A protein surface that mixes exposed β-strands with charged side chains poses a double problem. A partner has to satisfy backbone hydrogen bonds and cover greasy patches, yet it pays for every charge it strips of water without compensation. The surface here belongs to small ribosomal subunit protein bS6 from Candidatus Woykebacteria, and the partner is an 89-residue minibinder. Every structure and every effect on binding described below is computed rather than measured.

Target: MNEYELAVMAKISTPQEEKNFIEEIKRLIEAIKGEAIEISELGKKRLSFPIKKQTEGNYWQISFRLSGSLPDTLNKKIKIMEPLLRHMIVKKEKVKAEILSAQKTK

Starting binder: SEEEEDNIFEVPAAGIAAVRQISEMYFDDPRVREGRELRRLPPGSPEARRLRERIRRRARRELRRLGVSDRTADRMMDVVLDEIQEAAQ

In silico complex, binder last:
């Protein structure tokens, strides 16, 4: 299992738009056989430069897992979402210390 | 072109806080202040290339403290700097 973080900023004006946006992201993750684990709402942030004529956006971080596949399809589908301002997908490397800790706790 | 690596970056699993710091650096501020000068320069000019390299070098130092490789840091910054230059059109 590979662990990922999706960081997204989007133009969201209402709670319903937020719900629709987050549910669509969850559906896209599930479509590539992934599992969304945690959704963190980080709030409204100012954009350091205008994107789609917006100077601010709402920011989320979504943790998800994939078993062996790459998130290429997810990345392409997120890029075209209408409310999207910016996004990034981070793949977490497996840390050697994490492996050693698991061995010590046997 | 195959752009599967655009906006996808591999970083150390140092915890949620570190990943937040990395993503905030990718989205936010220091790059835009320096990027203001970049927006006024012709893309591909010697001046633009020098400024991009200065910005990349600074980002490498900051991201290295979070365990991000220089290669990944350069890729992150190139995406941001390309967007800044495109937005200036």
């Amino acid at each position: 299992m590979n662990e990922y973080e999706l960081a997204v900023m989007a133009k969201i004006s209402t709670p319903q738009e937020e719900k629709n946006f987050i549910e669509e992201i969850k559906r896209l993750i599930e479509a590539i056989k992934g599992e969304a684990i945690e959704i963190s709402e980080l709030g409204k942030k100012r954009l350091s430069f205008p994107i789609k004529k917006q100077t601010e956006g709402n920011y989320w971080q979504i943790s998800f897992r994939l078993s062996g596949s790459l998130p290429d399809t997810l990345n392409k589908k997120i890029k075209i979402m209408e409310p999207l301002l910016r996004h990034m997908i981070v793949k977490k490397e497996k840390v050697k210390a994490e492996i050693l800790s698991a061995q010590k706790t046997k | 072109s195959e752009e599967e690596e655009d906006n996808i970056f591999e970083v150390p699993a140092a915890g949620i806080a570190a990943v937040r710091q990395i993503s905030e650096m990718y989205f936010d501020d220091p790059r835009v202040r320096e990027g203001r000068e970049l927006r006024r320069l012709p893309p591909g000019s010697p001046e633009a290339r020098r400024l991009r390299e200065r910005i990349r070098r600074r980002a490498r130092r900051e991201l290295r403290r979070l365990g991000v490789s220089d290669r990944t840091a350069d890729r992150m910054m190139d995406v941001v700097l390309d967007e800044i230059q495109e937005a200036a059109q």

The binder pairs a short strand with the target's Ile89 to Glu93 and lays its second helix across the sheet. Each variant is compared with the template, the best design so far. Mutated residues are always the binder's, and the residues they contact are the target's.

P12Q replaces a loop proline that grazes the target's Glu93. Against the template, it is predicted to leave a far poorer binder. No reliable bound arrangement emerges. Proline restricts backbone rotation, so it may serve to hold the turn between strand and helix.

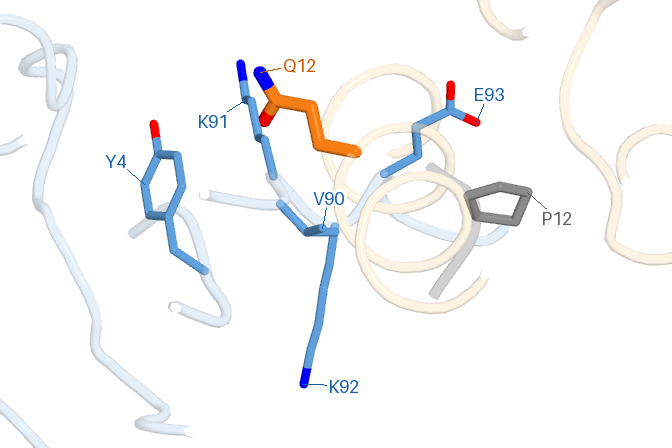
P12Q, overlaid on the earlier pose near target Val90 to Glu93, with the old side chain gray, the new one orange and target residues blue. Here and below, any dashes link polar atoms that lie close in one sampled model; the description keeps to bonds found in a majority of the models.

E10M and E83D come together. Glu10 lies along Lys91 and the like-charged Glu93, while Glu83, in the last helix, forms a salt bridge with Arg86. With both, the binder appears in the model to bind less tightly. Met10 touches only Lys91, Asp83 keeps the bridge and meets Phe49, and binder Asp29 loses its hydrogen bond to Ser48. Relieving a repulsion is evidently not enough, though neither mutation can be blamed alone.

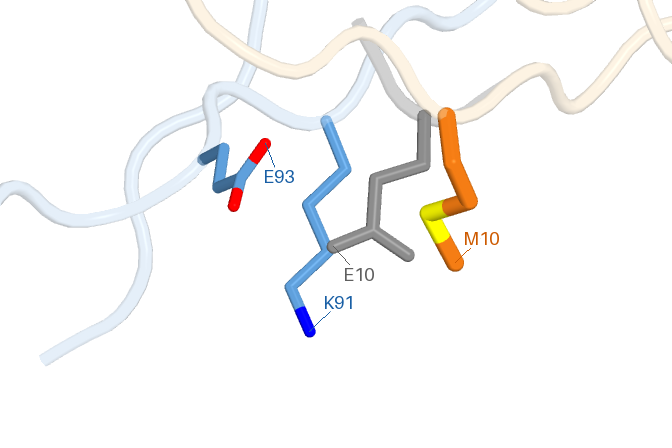
E10M beside target Lys91 and Glu93.

F27I and E83Q alter that same salt bridge and a second-helix ring resting on Ala7, Met9, Tyr59, Arg86 and His87. The prediction is a binder on par with the template. The pose shifts: Ile27 meets Ser48, Phe49 and Arg86, and Gln83 hydrogen-bonds to Arg86. New contacts may offset those lost.

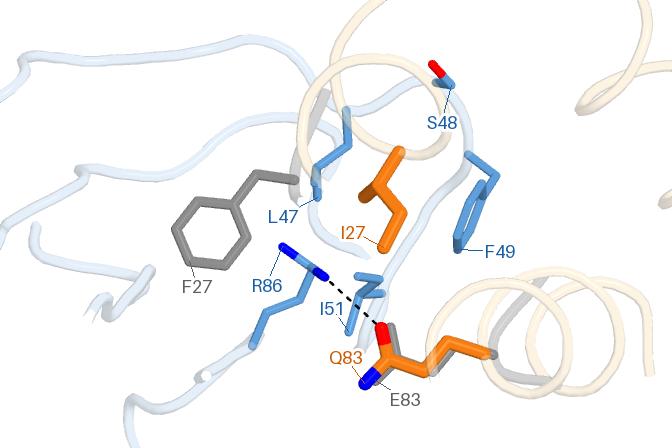
F27I and E83Q near target Ser48, Phe49 and Arg86, with the old binder overlaid on the new pose.

I8A trims a strand residue that nestles against Pro71, Asn75 and Ile89. Here the mutation lowers predicted binding. The binder shifts, Ala8 meets Tyr4, Ile89 and Val90, and binder Asn7 loses its backbone pairing with Ile89. Isoleucine's bulk probably keeps the strand in place.

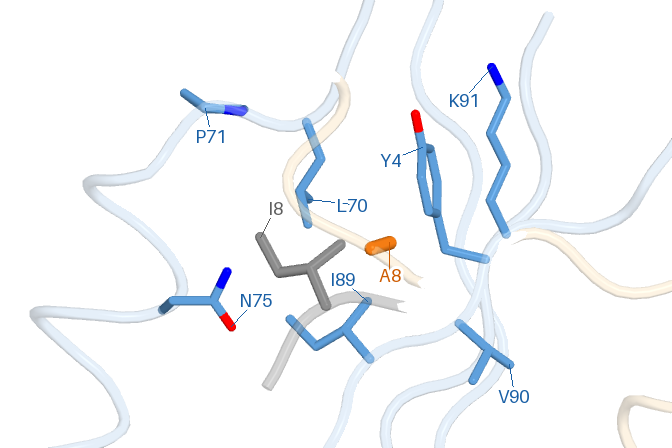
I8A among target Tyr4, Pro71, Asn75 and Ile89.

F27V removes the ring from its seat by Met9 and Tyr59. For this variant, the interface is computed to bind worse. Val27 only brushes Lys45, Arg46 and Ser48, and binder Tyr26 leaves Met88. Valine seems too short either to fill the seat or to find the substitute packing that isoleucine does.

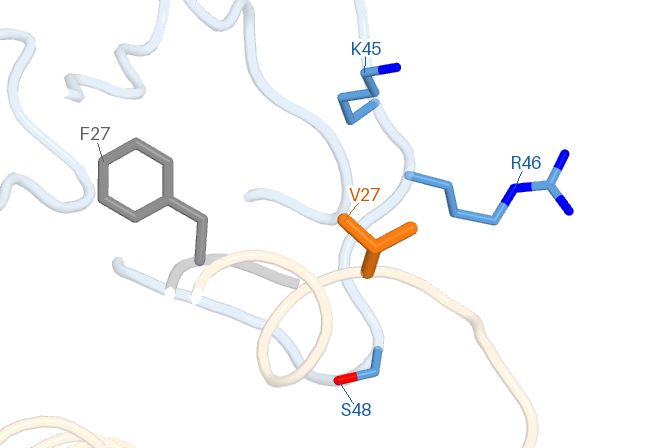
F27V near target Lys45, Arg46 and Ser48, with the old binder overlaid on the new pose.

I16N and V80E change two marginal contacts, Ile16 of the second helix near Glu5 and Gln61, and Val80 of the last helix near Arg86. Against the template, they are predicted to give a poorer binder. Asn16 remains marginal, and Glu80 gains a salt bridge to Arg86 while binder Asp29 loses Ser48. The new ion pair may not repay the cost of shedding water.

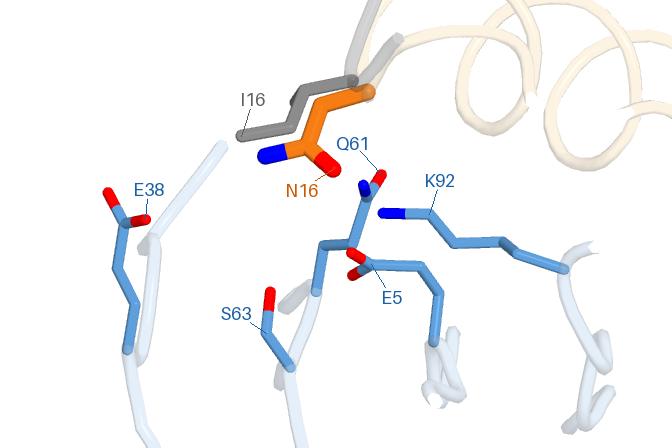
I16N near target Glu5, Gln61 and Lys92.

D29T and V80A affect a loop aspartate with a backbone hydrogen bond to Ser48 and the valine that skims Arg86. With these, the binder appears to bind more tightly in the model, and it becomes the template. Neither new side chain touches much, but binder Phe27 and Pro30 gain backbone hydrogen bonds to Arg86 and Ser48 respectively. The pair may let the loop settle more favorably.

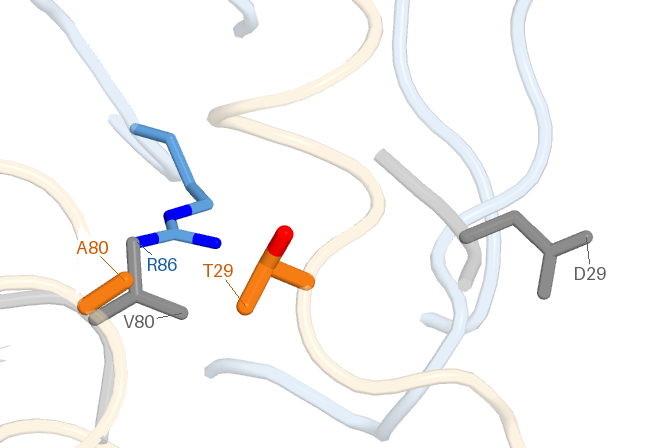
D29T and V80A near target Arg86, with the old binder overlaid on the new pose.

S23A and E24D shorten two second-helix residues. Ser23 hydrogen-bonds to Tyr59 and touches Met88, while Glu24 bridges to Lys45 and leans on Tyr59. The computed result is a binder likely level with the template. Asp24 keeps the bridge and Ala23 makes only faint contact, so the serine's hydrogen bond looks dispensable.

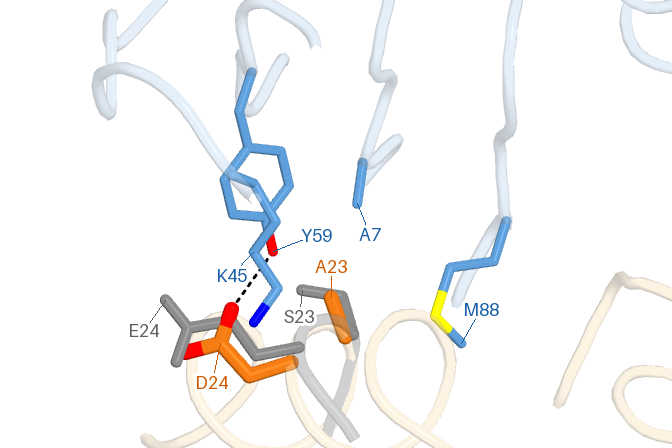
S23A and E24D near target Lys45, Tyr59 and Met88.

Y26N replaces a second-helix ring lying on Met88. Here the change lowers expected binding. Asn26 scarcely reaches Met88 or Arg86, and a small amide is presumably poor cover for methionine's nonpolar side chain.

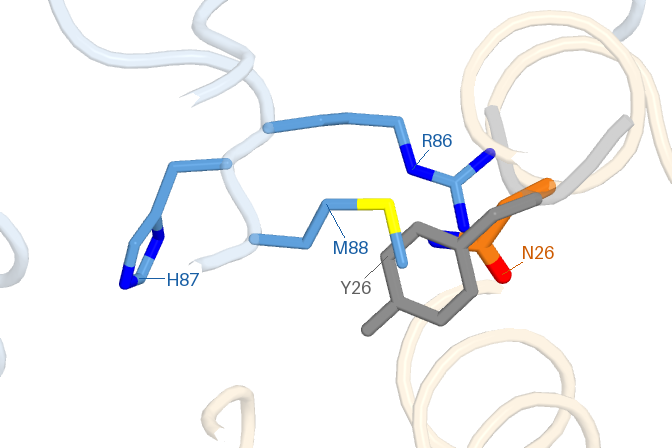
Y26N beside target Arg86, His87 and Met88.

F27V returns on the current template, where the ring also reaches Val8 and Met88 and the backbone bonds to Arg86. For this variant, the interface is predicted to bind far worse. The pose shifts and Val27 is left against Lys45. The larger penalty plausibly reflects how much more this template rests on Phe27.

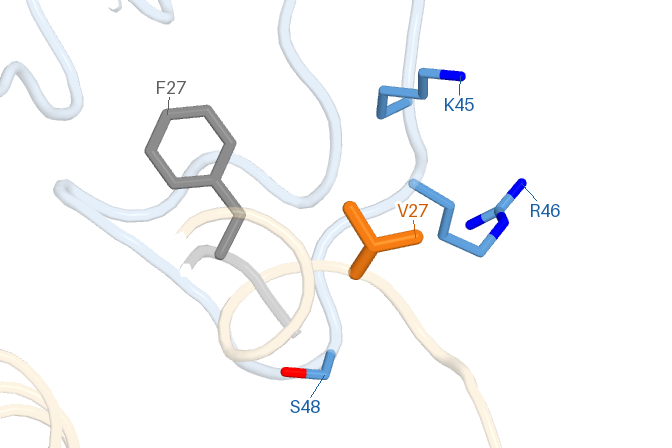
F27V near target Lys45, Arg46 and Ser48, with the old binder overlaid on the new pose.

E83K reverses the charge that pairs with Arg86. Against the template, it is predicted to leave the binder about unchanged. Lys83 hardly touches Arg86 or Phe49, and small contacts appear elsewhere. The salt bridge seems worth little, as is common where water competes.

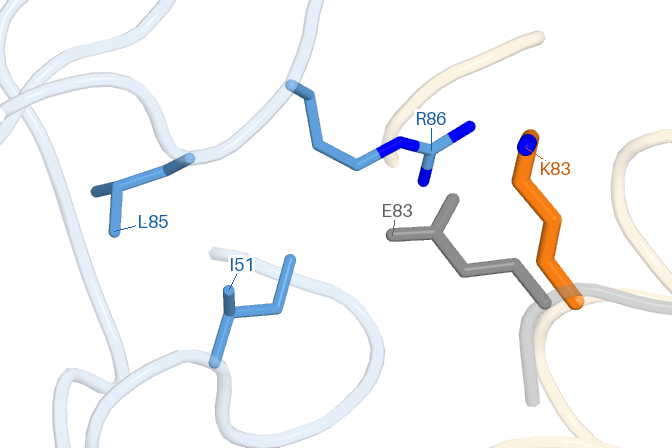
E83K near target Ile51, Leu85 and Arg86.

N7F and I16A come together. Asn7, just before the binder's strand, hydrogen-bonds to the backbones of His87 and Ile89, and Ile16 now rests on Lys92. With both, the modelled binder appears to hold less tightly. Phe7 lies on Asn75 without those bonds, and Ala16 only grazes Gln61. Either loss could be responsible.

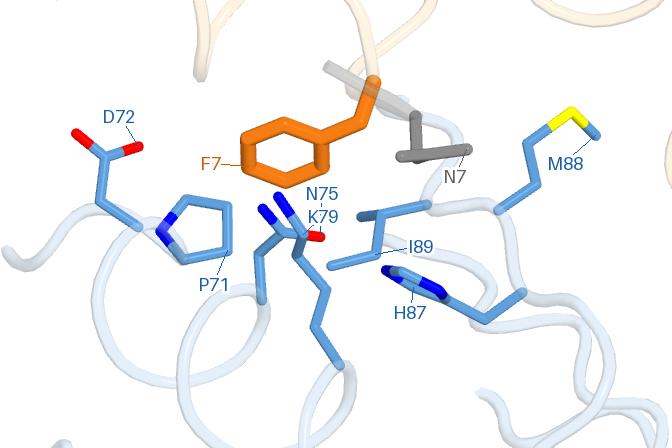
N7F near target Asn75, His87 and Ile89.

D28A removes an acid at the end of the second helix, where the residue has a backbone hydrogen bond to Ser48. The prediction is a binder likely tighter than the template, and the mutation is kept. Ala28 hardly meets Ser48, while binder Val19 regains Val90. These contacts explain little; alanine may favor the helix or spare a carboxylate from desolvation.

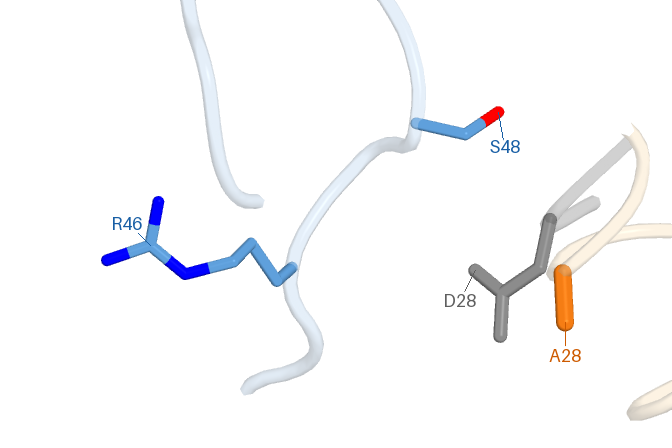
D28A beside target Arg46 and Ser48.

E83Q, now alone, neutralizes the partner of Arg86. Here it keeps predicted binding steady. Gln83 hydrogen-bonds to the arginine and touches Phe49, again suggesting that the charge is optional.

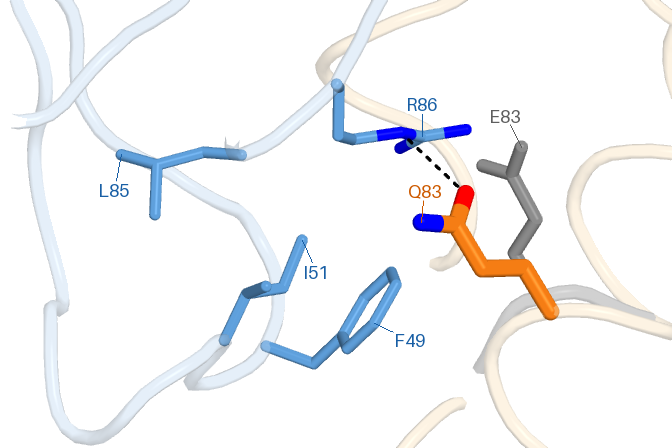
E83Q near target Phe49 and Arg86.

A87V enlarges a last-helix residue with no lasting target contact. For this variant, the interface is expected to bind no differently. Val87 just reaches Pro50 and Ile51, probably burying too little to matter.

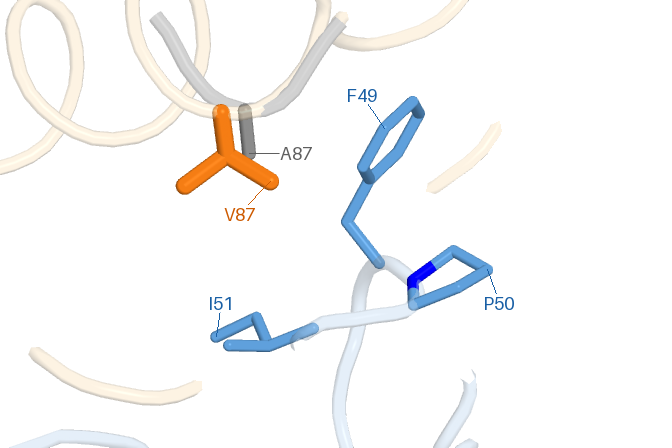
A87V near target Phe49, Pro50 and Ile51.

A13V enlarges a residue at the start of the second helix that brushes Lys92 and Glu93. Against the template, the predicted strength is much the same. Val13 only skims Lys92, so the added carbons seem to find nothing to fill.

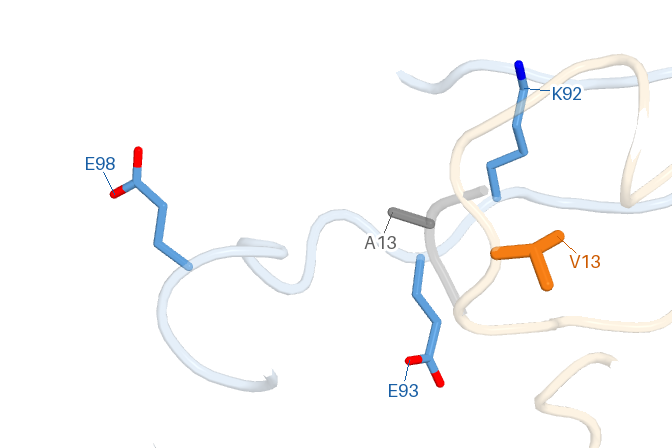
A13V beside target Lys92 and Glu93.

I16F replaces a side chain hovering near Glu5, Glu38, Gln61 and Ser63. With it, the binder appears in the model to bind far more tightly, and it becomes the template. The ring settles against Glu3, Tyr4, Glu5, Val90, Lys91 and Lys92. Although this patch is rich in charge, the stems of glutamate and lysine are hydrocarbon, and a broad, flat ring can probably cover them while their tips stay wet.

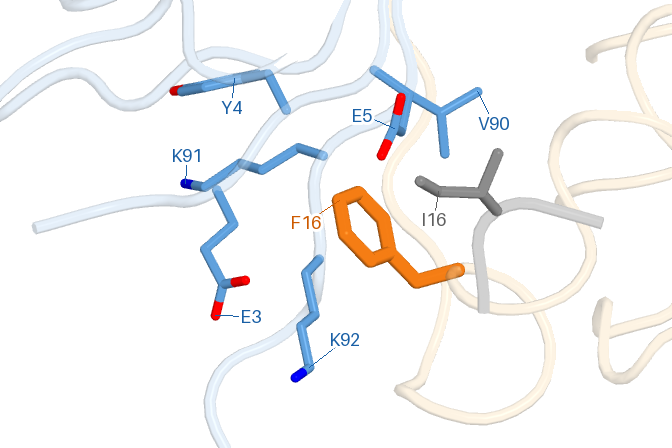
I16F against target Glu3 to Glu5 and Val90 to Lys92, with the old binder overlaid on the new pose.

F16E puts an acid in place of the ring spanning the Glu5 and Val90 strands. The computed outcome is a binder likely far looser than the template. The packing vanishes and Glu16 lies close to Glu38, so repulsion probably compounds the loss.

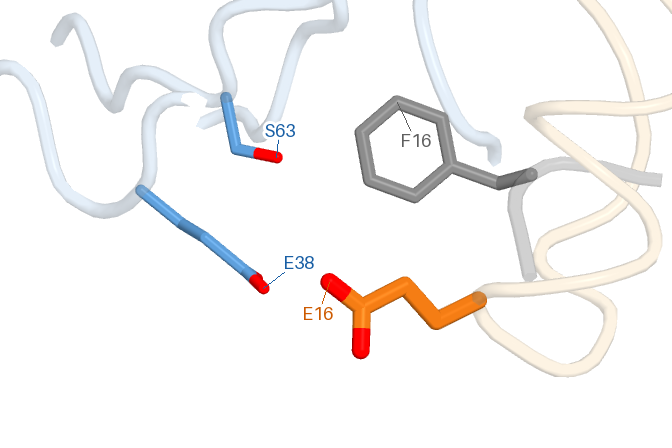
F16E near target Glu38 and Ser63.

F16A and R31F remove that same ring and place another in a loop, where Arg31 grazes Ser48. Here the pair sharply lowers predicted binding. Ala16 has only a backbone hydrogen bond to Gln61, and Phe31 remains peripheral. The mutations are not separated, but the vacated patch is the likelier cause.

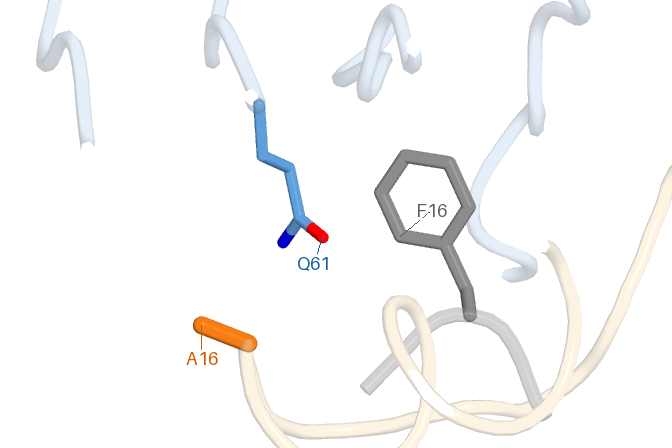
F16A near target Gln61, with the old binder overlaid on the new pose.

The best design overall carries I16F, D28A, D29T and V80A. It is predicted to bind far better than the start, with a confidently modelled interface.

Final binder: SEEEEDNIFEVPAAGFAAVRQISEMYFATPRVREGRELRRLPPGSPEARRLRERIRRRARRELRRLGVSDRTADRMMDVALDEIQEAAQ

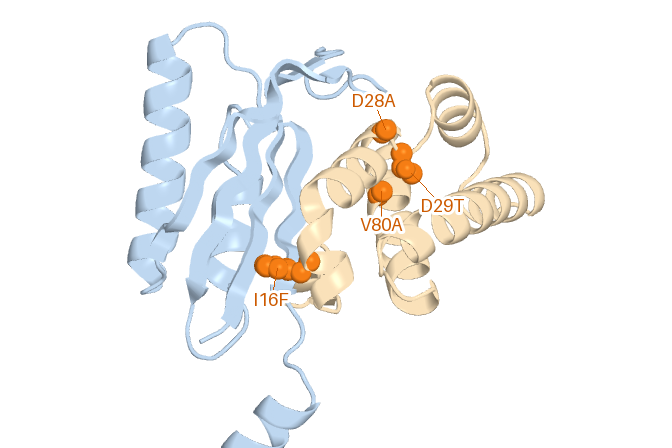
The final complex, with the target pale blue, the binder pale orange and the side chains that differ from the start as orange spheres.

The predictions favor a paired strand backed by aromatic anchors. On the binder, residues 7 to 11 should keep their backbone bonds to the target's Ile89 to Glu93, with a bulky aliphatic residue at 8 and proline at 12. Phenylalanine is favored at 16, over the target's Glu5, Val90 and Lys92, and at 27, by its Met9, Tyr59 and Arg86, although isoleucine at 27 is tolerated in a shifted pose alongside E83Q. Binder position 26 prefers tyrosine to a small amide against the target's Met88.

Around the target's Ser48 and Arg86, the models favor small neutral binder residues: alanine at 28, and threonine at 29 together with alanine at 80. Binder positions 13, 83 and 87 are comparatively forgiving. The predictions argue against cutting down the anchors, placing an acid at 16, or counting on salt bridges to the target's Arg86 for affinity.